Student: The target is an RNA-binding protein from unclassified Candidatus Bathyarchaeota, and the site spans an acid-rich helix and the neighbouring strand.

Target sequence: MAGEKPTVWIGKSGAAASTMNEIKRQLKAQGRVKIRVLRSALHERDMDEIASQVAEETSSSIIEVRGHTFILHKPKEPKKGL

Starting antibody Fv: VH: EVQLVQSGAEVKKPGASVKVSCKASGYDITGRPIYWVRQAPGQGLEWIGEILPLTGKANFNEKFKSRATLTVDTSTSTAYLELSSLRSEDTAVYYCARRPGDGYWGQGTLVTVSS VL: DIQMTQSPSSLSASVGDRVTITCKASQNIGTFVAWFQQKPGKAPKGLIRSASTLESGVPSRFSGSGSGTDFTLTISSLQPEDFATYYCQQYLRKPLTFGQGTKVEIK

Co-folded model of the target and the binder:
């Protein structure tokens, strides 16, 4: 668990639309995503600010903030029509 | 059901402190910020600050930073705003809320500061 | 600080009208905008997040649009329960800031 590799990176511009869509896709498919925040993104905002903004945009909860990574969680949506 | 229930109205004299509680239920509070906002009579909304219960880290509007303290007790699912050195201009309804746009706000706590 | 300026400050409308409220940010905030409804004596209620994402339980007659600096909230067919004050809010950077509000009144 603690050794899980990040699958999304956030850089200087924060989460671009394509990055946000990938986070949403992983949350929908797997219920969680580990995100690395590059040092350039931390110049004006801290880890808690960035994590909170991404959680807001993706309707998810933060379950870990460690170093320059954070993990989001969202319960998987039941498949419609099963 | 998500609920945020705040402590009752307070009447304070200038120079005193007030501590407003906000008890959350219906969700796990650790991974979502709790926001504090106030509204003076007949006025708009003003952000005081926020706290992320997971880390205990608070961020403040600079206007309040020297007088405001935000804490959370995760064992009771309760967030607290303490505002010190009260002035008459601090008379307002104080709200806690779970993150913007989510639709879950406390009912508000009227704090009246008068001599 | 990022200022949020709403237009109009108030408006009068009839049931069934289409109502549009605008909000302008003093700098580019992407889509980090929320909209709230507040009735007298009540706490605000969230309507829209991410400029255009409708919150759960909010009627489909509400919609939001915009990015960058210019944002709108639209009520496609005003209902009696929609007479309230509406606020926009940016949540890109602290301090989080609200527009001054738009009061929607019955004509």
């Amino acid at each position: 668990m603690a050794g899980e590799k990040p699958t999304v990176w956030i850089g200087k511009s924060g989460a671009a639309a394509s990055t946000m869509n990938e986070i949403k896709r992983q949350l929908k498919a797997q219920g969680r995503v580990k995100i690395r925040v590059l040092r350039s993104a931390l110049h004006e905002r801290d880890m808690d600010e960035i994590a909170s903004q991404v959680a807001e945009e993706t309707s998810s909860s933060i379950i870990e903030v460690r170093g320059h990574t954070f993990i989001l969680h969202k319960p998987k949506e039941p498949k419609k029509g099963l | 059901e998500v609920q945020l229930v705040q402590s009752g109205a307070e009447v304070k004299k200038p120079g005193a402190s007030v501590k407003v509680s906000c008890k959350a239920s219906g969700y796990d509070i650790t991974g979502r910020p709790i926001y504090w906002v106030r509204q003076a009579p007949g006025q708009g909304l003003e952000w005081i600050g926020e706290i992320l219960p997971l880390t205990g880290k608070a961020n403040f509007n600079e206007k309040f930073k020297s007088r405001a303290t935000l804490t959370v007790d995760t064992s009771t699912s309760t967030a607290y705003l303490e505002l010190s050195s009260l002035r008459s201009e601090d008379t307002a309804v104080y709200y806690c809320a779970r993150r913007p746009g989510d639709g879950y706000w406390g009912q508000g706590t009227l704090v009246t500061v008068s001599s | 600080d990022i200022q949020m300026t709403q237009s109009p400050s108030s408006l009068s409308a009839s049931v069934g009208d289409r109502v549009t409220i605008t909000c302008k940010a003093s700098q580019n905030i992407g889509t980090f905008v929320a909209w709230f409804q507040q009735k007298p004596g009540k706490a605000p209620k969230g309507l829209i997040r991410s400029a255009s994402t409708l919150e759960s339980g909010v009627p489909s007659r509400f919609s939001g649009s915009g990015s960058g600096t210019d944002f709108t909230l639209t009520i496609s067919s005003l209902q009696p329960e929609d007479f309230a004050t509406y606020y926009c809010q940016q949540y890109l950077r602290k301090p989080l800031t609200f527009g001054q509000g738009t009061k929607v009144e019955i004509k």

How should I read the results?

Tutor: Every structure and every verdict on binding here comes from computation, not experiment. H: and L: mark the binder's heavy and light chains, each numbered sequentially, and unprefixed residues are the target's. Each candidate is compared with the parent, the best design so far.

Student: What happens with serine in place of H:Pro33 and phenylalanine in place of L:Leu92?

Tutor: This candidate comes out ahead in the prediction and becomes the parent. The serine, like the proline, only grazes Ser52. The phenylalanine trades a backbone hydrogen bond to Gln53 for packing against Arg45, and L:Lys94 gains a salt bridge to Asp46. Neither mutation can be credited alone.

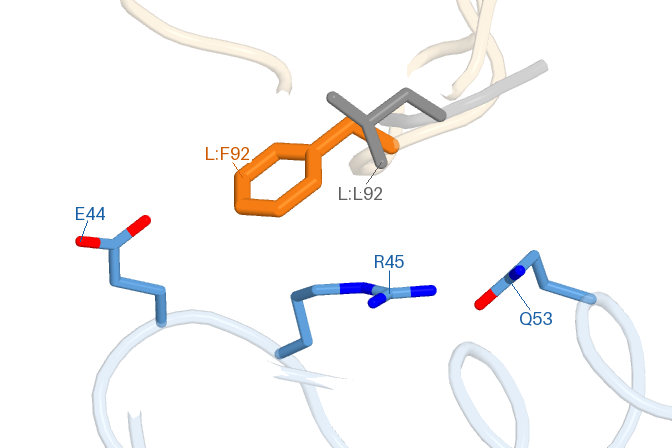
Phenylalanine in place of L:Leu92 near Arg45 and Gln53, with the old side chain gray, the new orange and target residues blue. Throughout, dashed lines are the polar contacts of just the one model drawn; the text follows the consensus of the predictions, so the two can differ.

Student: And glycine in place of H:Pro100?

Tutor: It scores far above the parent and is carried forward. Proline has no stable contact and glycine only brushes Glu56, but H:Leu52 and H:Thr55 gain contacts with Asp48, while two salt bridges and the phenylalanine's packing on Arg45 disappear. Glycine's flexibility may let the binder settle better.

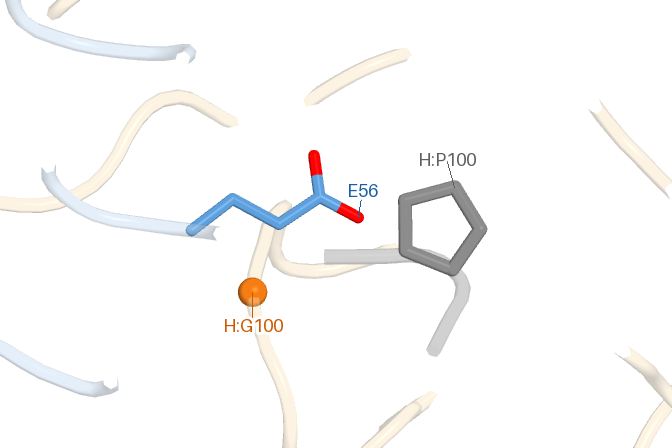
Glycine in place of H:Pro100 near Glu56, with the old binder overlaid on the new pose.

Student: What about lysine in place of both H:Arg99 and L:Tyr91?

Tutor: The pair is predicted to weaken binding, so the parent stays. L:Lys91 gains a salt bridge to Glu56, but the arginine's bridge to that residue goes, along with its packing on Ser52 and the tyrosine's hydrogen bond to Glu57.

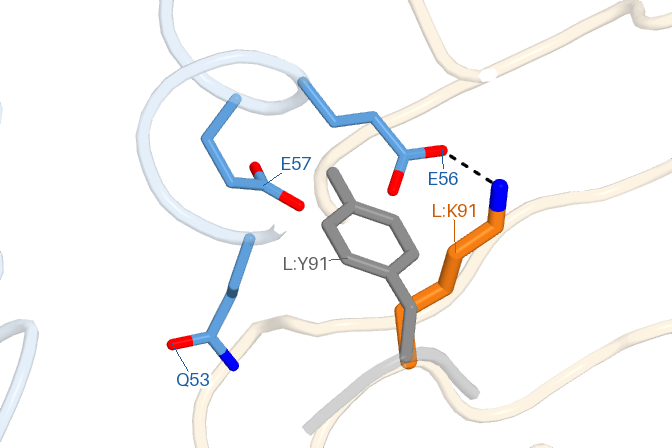
Lysine in place of L:Tyr91, with Gln53, Glu56 and Glu57.

Student: Serine in place of H:Thr55, asparagine in place of H:Arg99 and glutamate in place of L:Phe92?

Tutor: That candidate scores far below the parent. Serine loses threonine's hydrogen bond to Asp48 and its packing against Val65, and neutral asparagine cannot keep the salt bridge to Glu56. The glutamate pairs with Arg45, apparently without compensating.

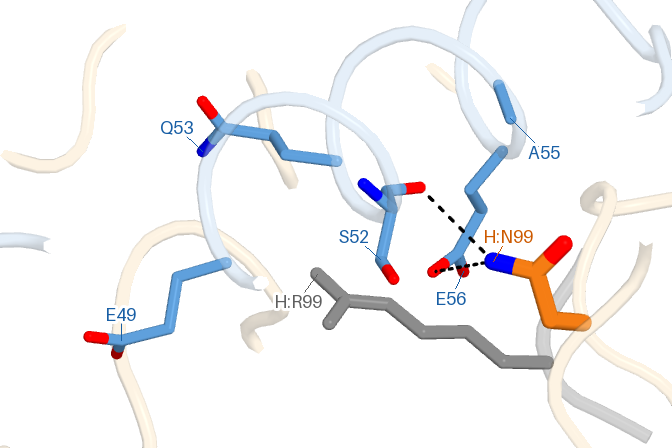
Asparagine in place of H:Arg99, near Ser52 and Glu56.

Student: How about threonine in place of H:Gly31, histidine in place of H:Arg32 and tyrosine in place of L:Lys94?

Tutor: Together they are predicted to be beneficial, and all three enter the parent. Threonine keeps the backbone pairing with Ile62. Histidine gives up a bond to Ser60 but rests against Ser61 while hydrogen bonding to it. Tyrosine replaces a salt bridge to Glu49 with a backbone hydrogen bond. Meanwhile H:Arg99 releases Glu56, the backbones of H:Gly100 and H:Gly101 bond to it, and H:Gly100 also pairs with the Ser60 backbone.

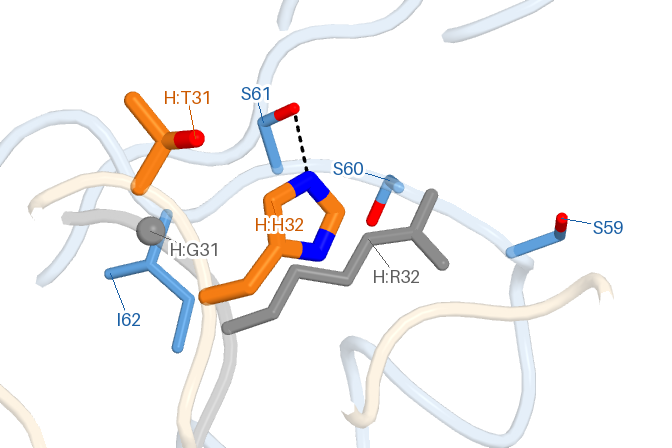
Threonine in place of H:Gly31 and histidine in place of H:Arg32, beside Ser59 through Ile62.

Student: Phenylalanine in place of H:Leu54, with isoleucine in place of H:Thr55?

Tutor: This comes out behind in the prediction. Phenylalanine lies against Glu64 and Val65, leaving leucine's contacts with Ile62 and Ile63. Isoleucine packs much as threonine does, but has no hydroxyl to offer Asp48.

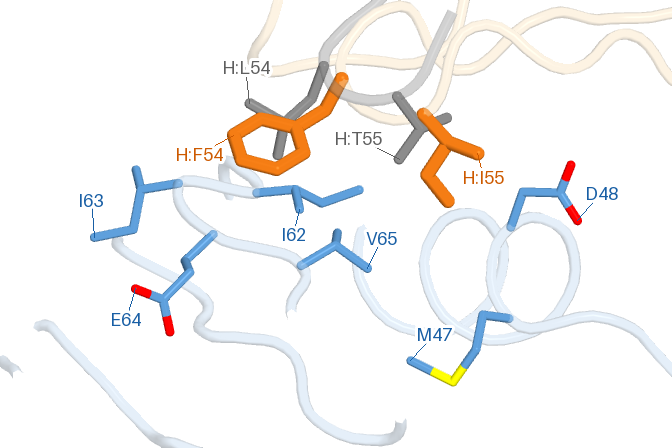
Phenylalanine in place of H:Leu54 and isoleucine in place of H:Thr55, near Asp48 and Ile62 through Val65.

Student: What does leucine in place of L:Phe92 do?

Tutor: The reversion is predicted to be neutral, and phenylalanine stays. Both bond to Gln53 through the backbone, which may explain why the side chain matters little. Leucine adds a backbone bond to Arg45 without evident benefit.

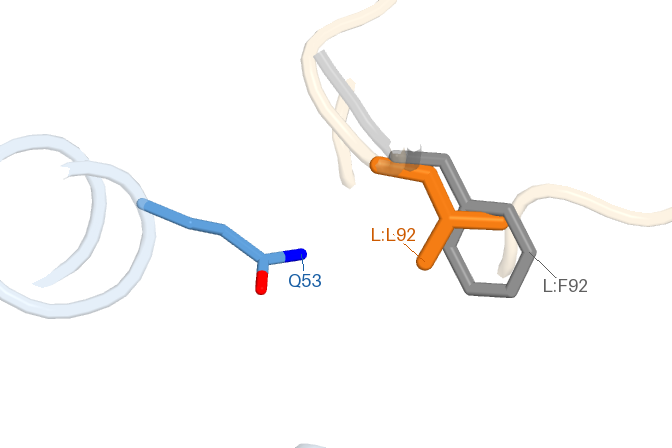
Leucine in place of L:Phe92, beside Gln53.

Student: And histidine in place of H:Leu52 with tyrosine in place of H:Thr55?

Tutor: They are predicted to be harmful. Histidine loses leucine's packing on Asp48. Tyrosine keeps the hydrogen bond to Asp48 and spreads along the strand, but the pose shifts, and its backbone takes over Ile62 from H:Thr31. H:Ser33 also loses the hydrogen bond it makes to Ser52 in the parent.

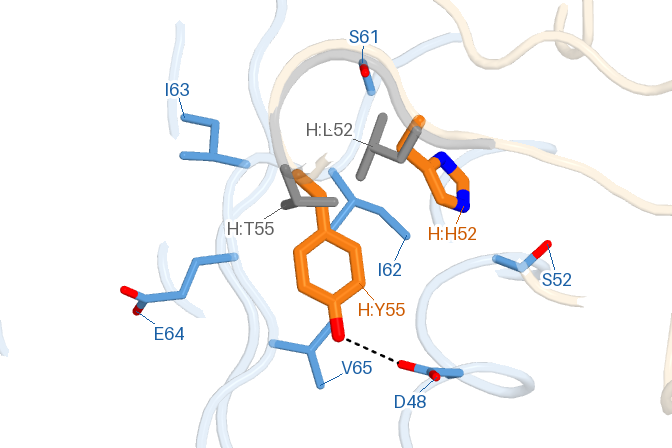
Histidine in place of H:Leu52 and tyrosine in place of H:Thr55 near Asp48 and Ile62, with the old binder overlaid on the new pose.

Student: Leucine in place of H:Ser33?

Tutor: That mutation alone is predicted to weaken binding greatly. Leucine presses against Ser52 where serine hydrogen bonds, while H:Leu52 loses Ile62 and H:Thr55 loses Asp48. The extra bulk probably disturbs these neighbours.

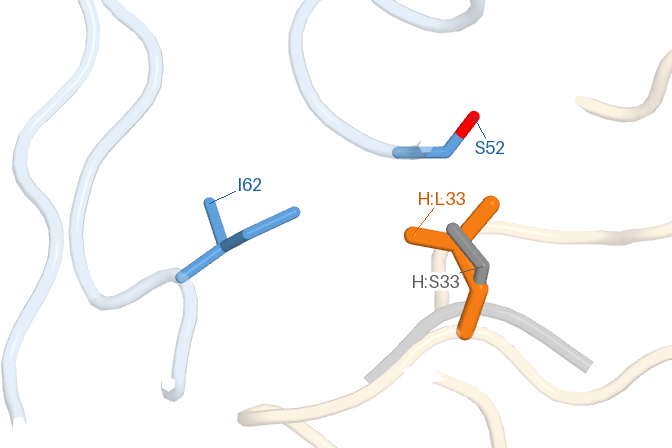
Leucine in place of H:Ser33, with Ser52 and Ile62.

Student: What of aspartate in place of L:Thr31 and glutamine in place of L:Glu55?

Tutor: The pair is predicted to be harmless, though it is not kept. Glutamine removes a negative charge near Glu56, while aspartate adds one near Glu57, which threonine hardly reaches. The effects may cancel.

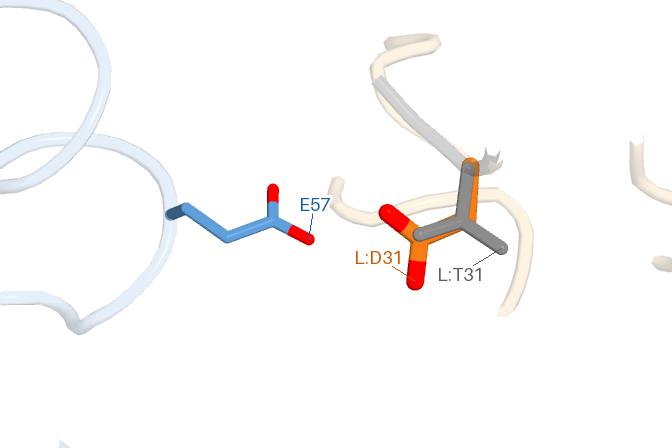
Aspartate in place of L:Thr31, near Glu57.

Student: Alanine in place of H:Arg99?

Tutor: It scores below the parent. Arginine's packing against Ser52 vanishes, and alanine scarcely reaches Glu56. The bonds from H:Gly100 to Ser60 and H:Gly101 to Glu56 also go, suggesting that arginine helps position this loop, CDR-H3.

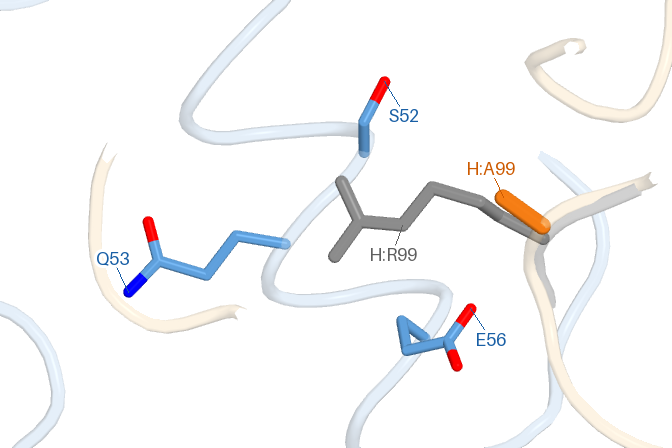
Alanine in place of H:Arg99, with Ser52, Gln53 and Glu56.

Student: How does serine in place of H:Asn59 fare?

Tutor: It comes out about level in the prediction, so the parent stands. Asparagine's hydrogen bond to Asp46 dwindles to a glancing contact, so that bond seems dispensable.

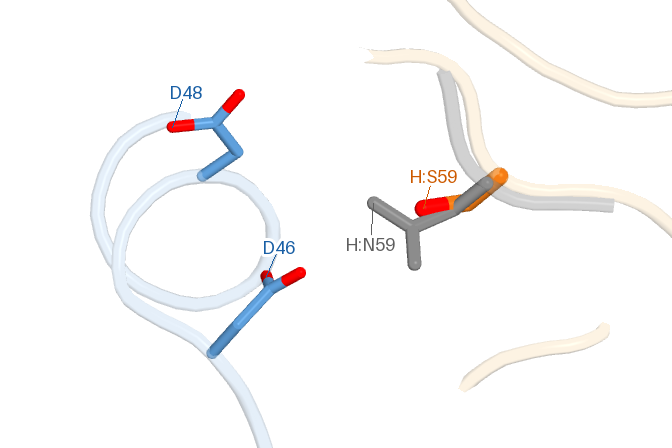
Serine in place of H:Asn59, near Asp46 and Asp48.

Student: Tyrosine in place of H:Leu54 and methionine in place of H:Gly100?

Tutor: Together they are predicted to be strongly deleterious. Of leucine's contacts along the strand, tyrosine retains only Ile63. Methionine packs against Ala55 and Glu56 but loses glycine's backbone pairing with Ser60. Hydrogen bonds to Ile62, Ser52 and Asp48 disappear elsewhere.

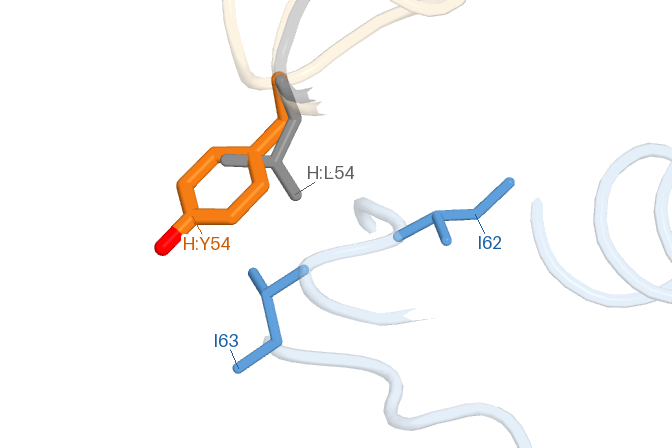
Tyrosine in place of H:Leu54 near Ile62 and Ile63, with the old binder overlaid on the new pose.

Student: What about leucine in place of H:Gly100, methionine in place of L:Arg49 and lysine in place of L:Glu55?

Tutor: This candidate comes out far behind in the prediction. Leucine also trades the Ser60 pairing for packing against Ala55 and Glu56. The framework methionine touches Glu56 and Glu57 where arginine touches Ser59, and lysine finds no lasting partner despite the nearby acids.

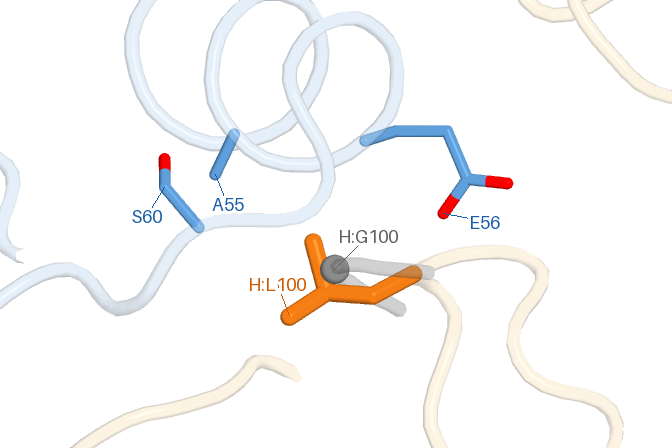
Leucine in place of H:Gly100, with Ala55, Glu56 and Ser60.

Student: And leucine in place of H:Gly100 with serine in place of H:Gly101?

Tutor: The pair scores below the parent. Serine keeps the backbone bond to Glu56 and adds one from its side chain, but leucine loses glycine's bonds to both Glu56 and Ser60. Again, a side chain at H:100 seems to hinder the backbone's approach.

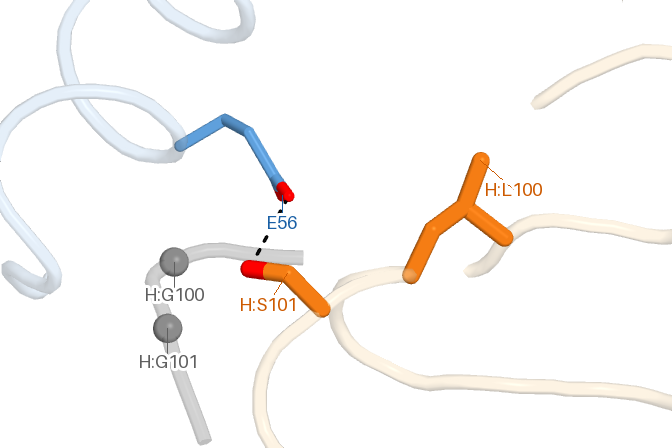
Leucine in place of H:Gly100 and serine in place of H:Gly101 near Glu56, with the old binder overlaid on the new pose.

Student: Tryptophan in place of H:Leu52, isoleucine in place of L:Tyr91 and proline in place of L:Arg93?

Tutor: The combination is predicted to be very harmful. Tryptophan adds contacts with Ala51 and Ser52, and proline removes a positive charge beside Arg45. However, isoleucine loses tyrosine's hydrogen bonds to Gln53 and Glu57, and H:Thr55 comes off Asp48, perhaps crowded by the tryptophan.

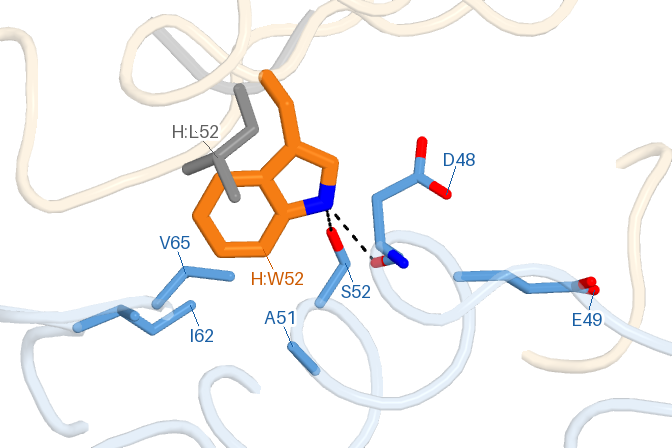
Tryptophan in place of H:Leu52, near Asp48, Ala51, Ser52 and Ile62.

Student: Which design is best overall?

Tutor: The standing parent, which scores far above the start and has a confidently predicted interface. It carries the new residues H:Thr31, H:His32, H:Ser33, H:Gly100, L:Phe92 and L:Tyr94.

Final sequence: VH: EVQLVQSGAEVKKPGASVKVSCKASGYDITTHSIYWVRQAPGQGLEWIGEILPLTGKANFNEKFKSRATLTVDTSTSTAYLELSSLRSEDTAVYYCARRGGDGYWGQGTLVTVSS VL: DIQMTQSPSSLSASVGDRVTITCKASQNIGTFVAWFQQKPGKAPKGLIRSASTLESGVPSRFSGSGSGTDFTLTISSLQPEDFATYYCQQYFRYPLTFGQGTKVEIK

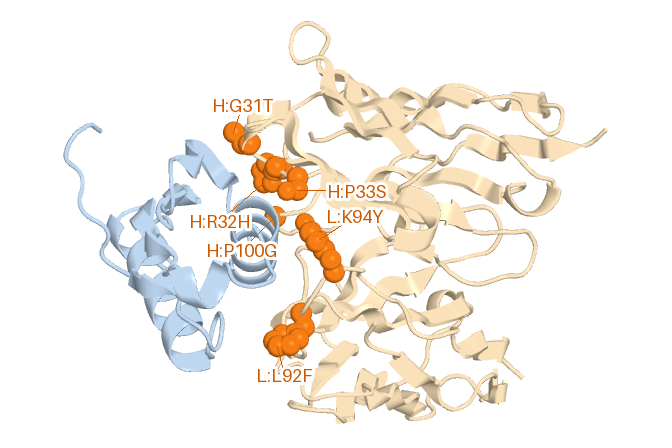
The final complex, with the target pale blue, the binder pale orange and side chains that differ from the start as orange spheres.

Student: So what does this target want from a binder?

Tutor: The predictions favor close backbone contact, with H:31 paired to Ile62 and CDR-H3 bonded to Glu56 and Ser60. Single mutations give the clearest support to flexible glycine at H:100, small, polar serine at H:33 and long arginine at H:99, the latter two facing Ser52.

Less certainly, since these change only in combination, they favor leucines at H:52 and H:54 against Ile62, threonine at H:55 between Asp48 and Val65, and tyrosine at L:91 bonding to Gln53 and Glu57. There is some latitude at H:59 and L:92.

They disfavor bulk at H:33 and H:100, and every candidate with an aromatic ring at H:52, H:54 or H:55 falls behind. Although the site is acidic, the candidates that introduce lysine do too. The predictions appear to reward a snug fit that preserves hydrogen bonds more than extra size or charge.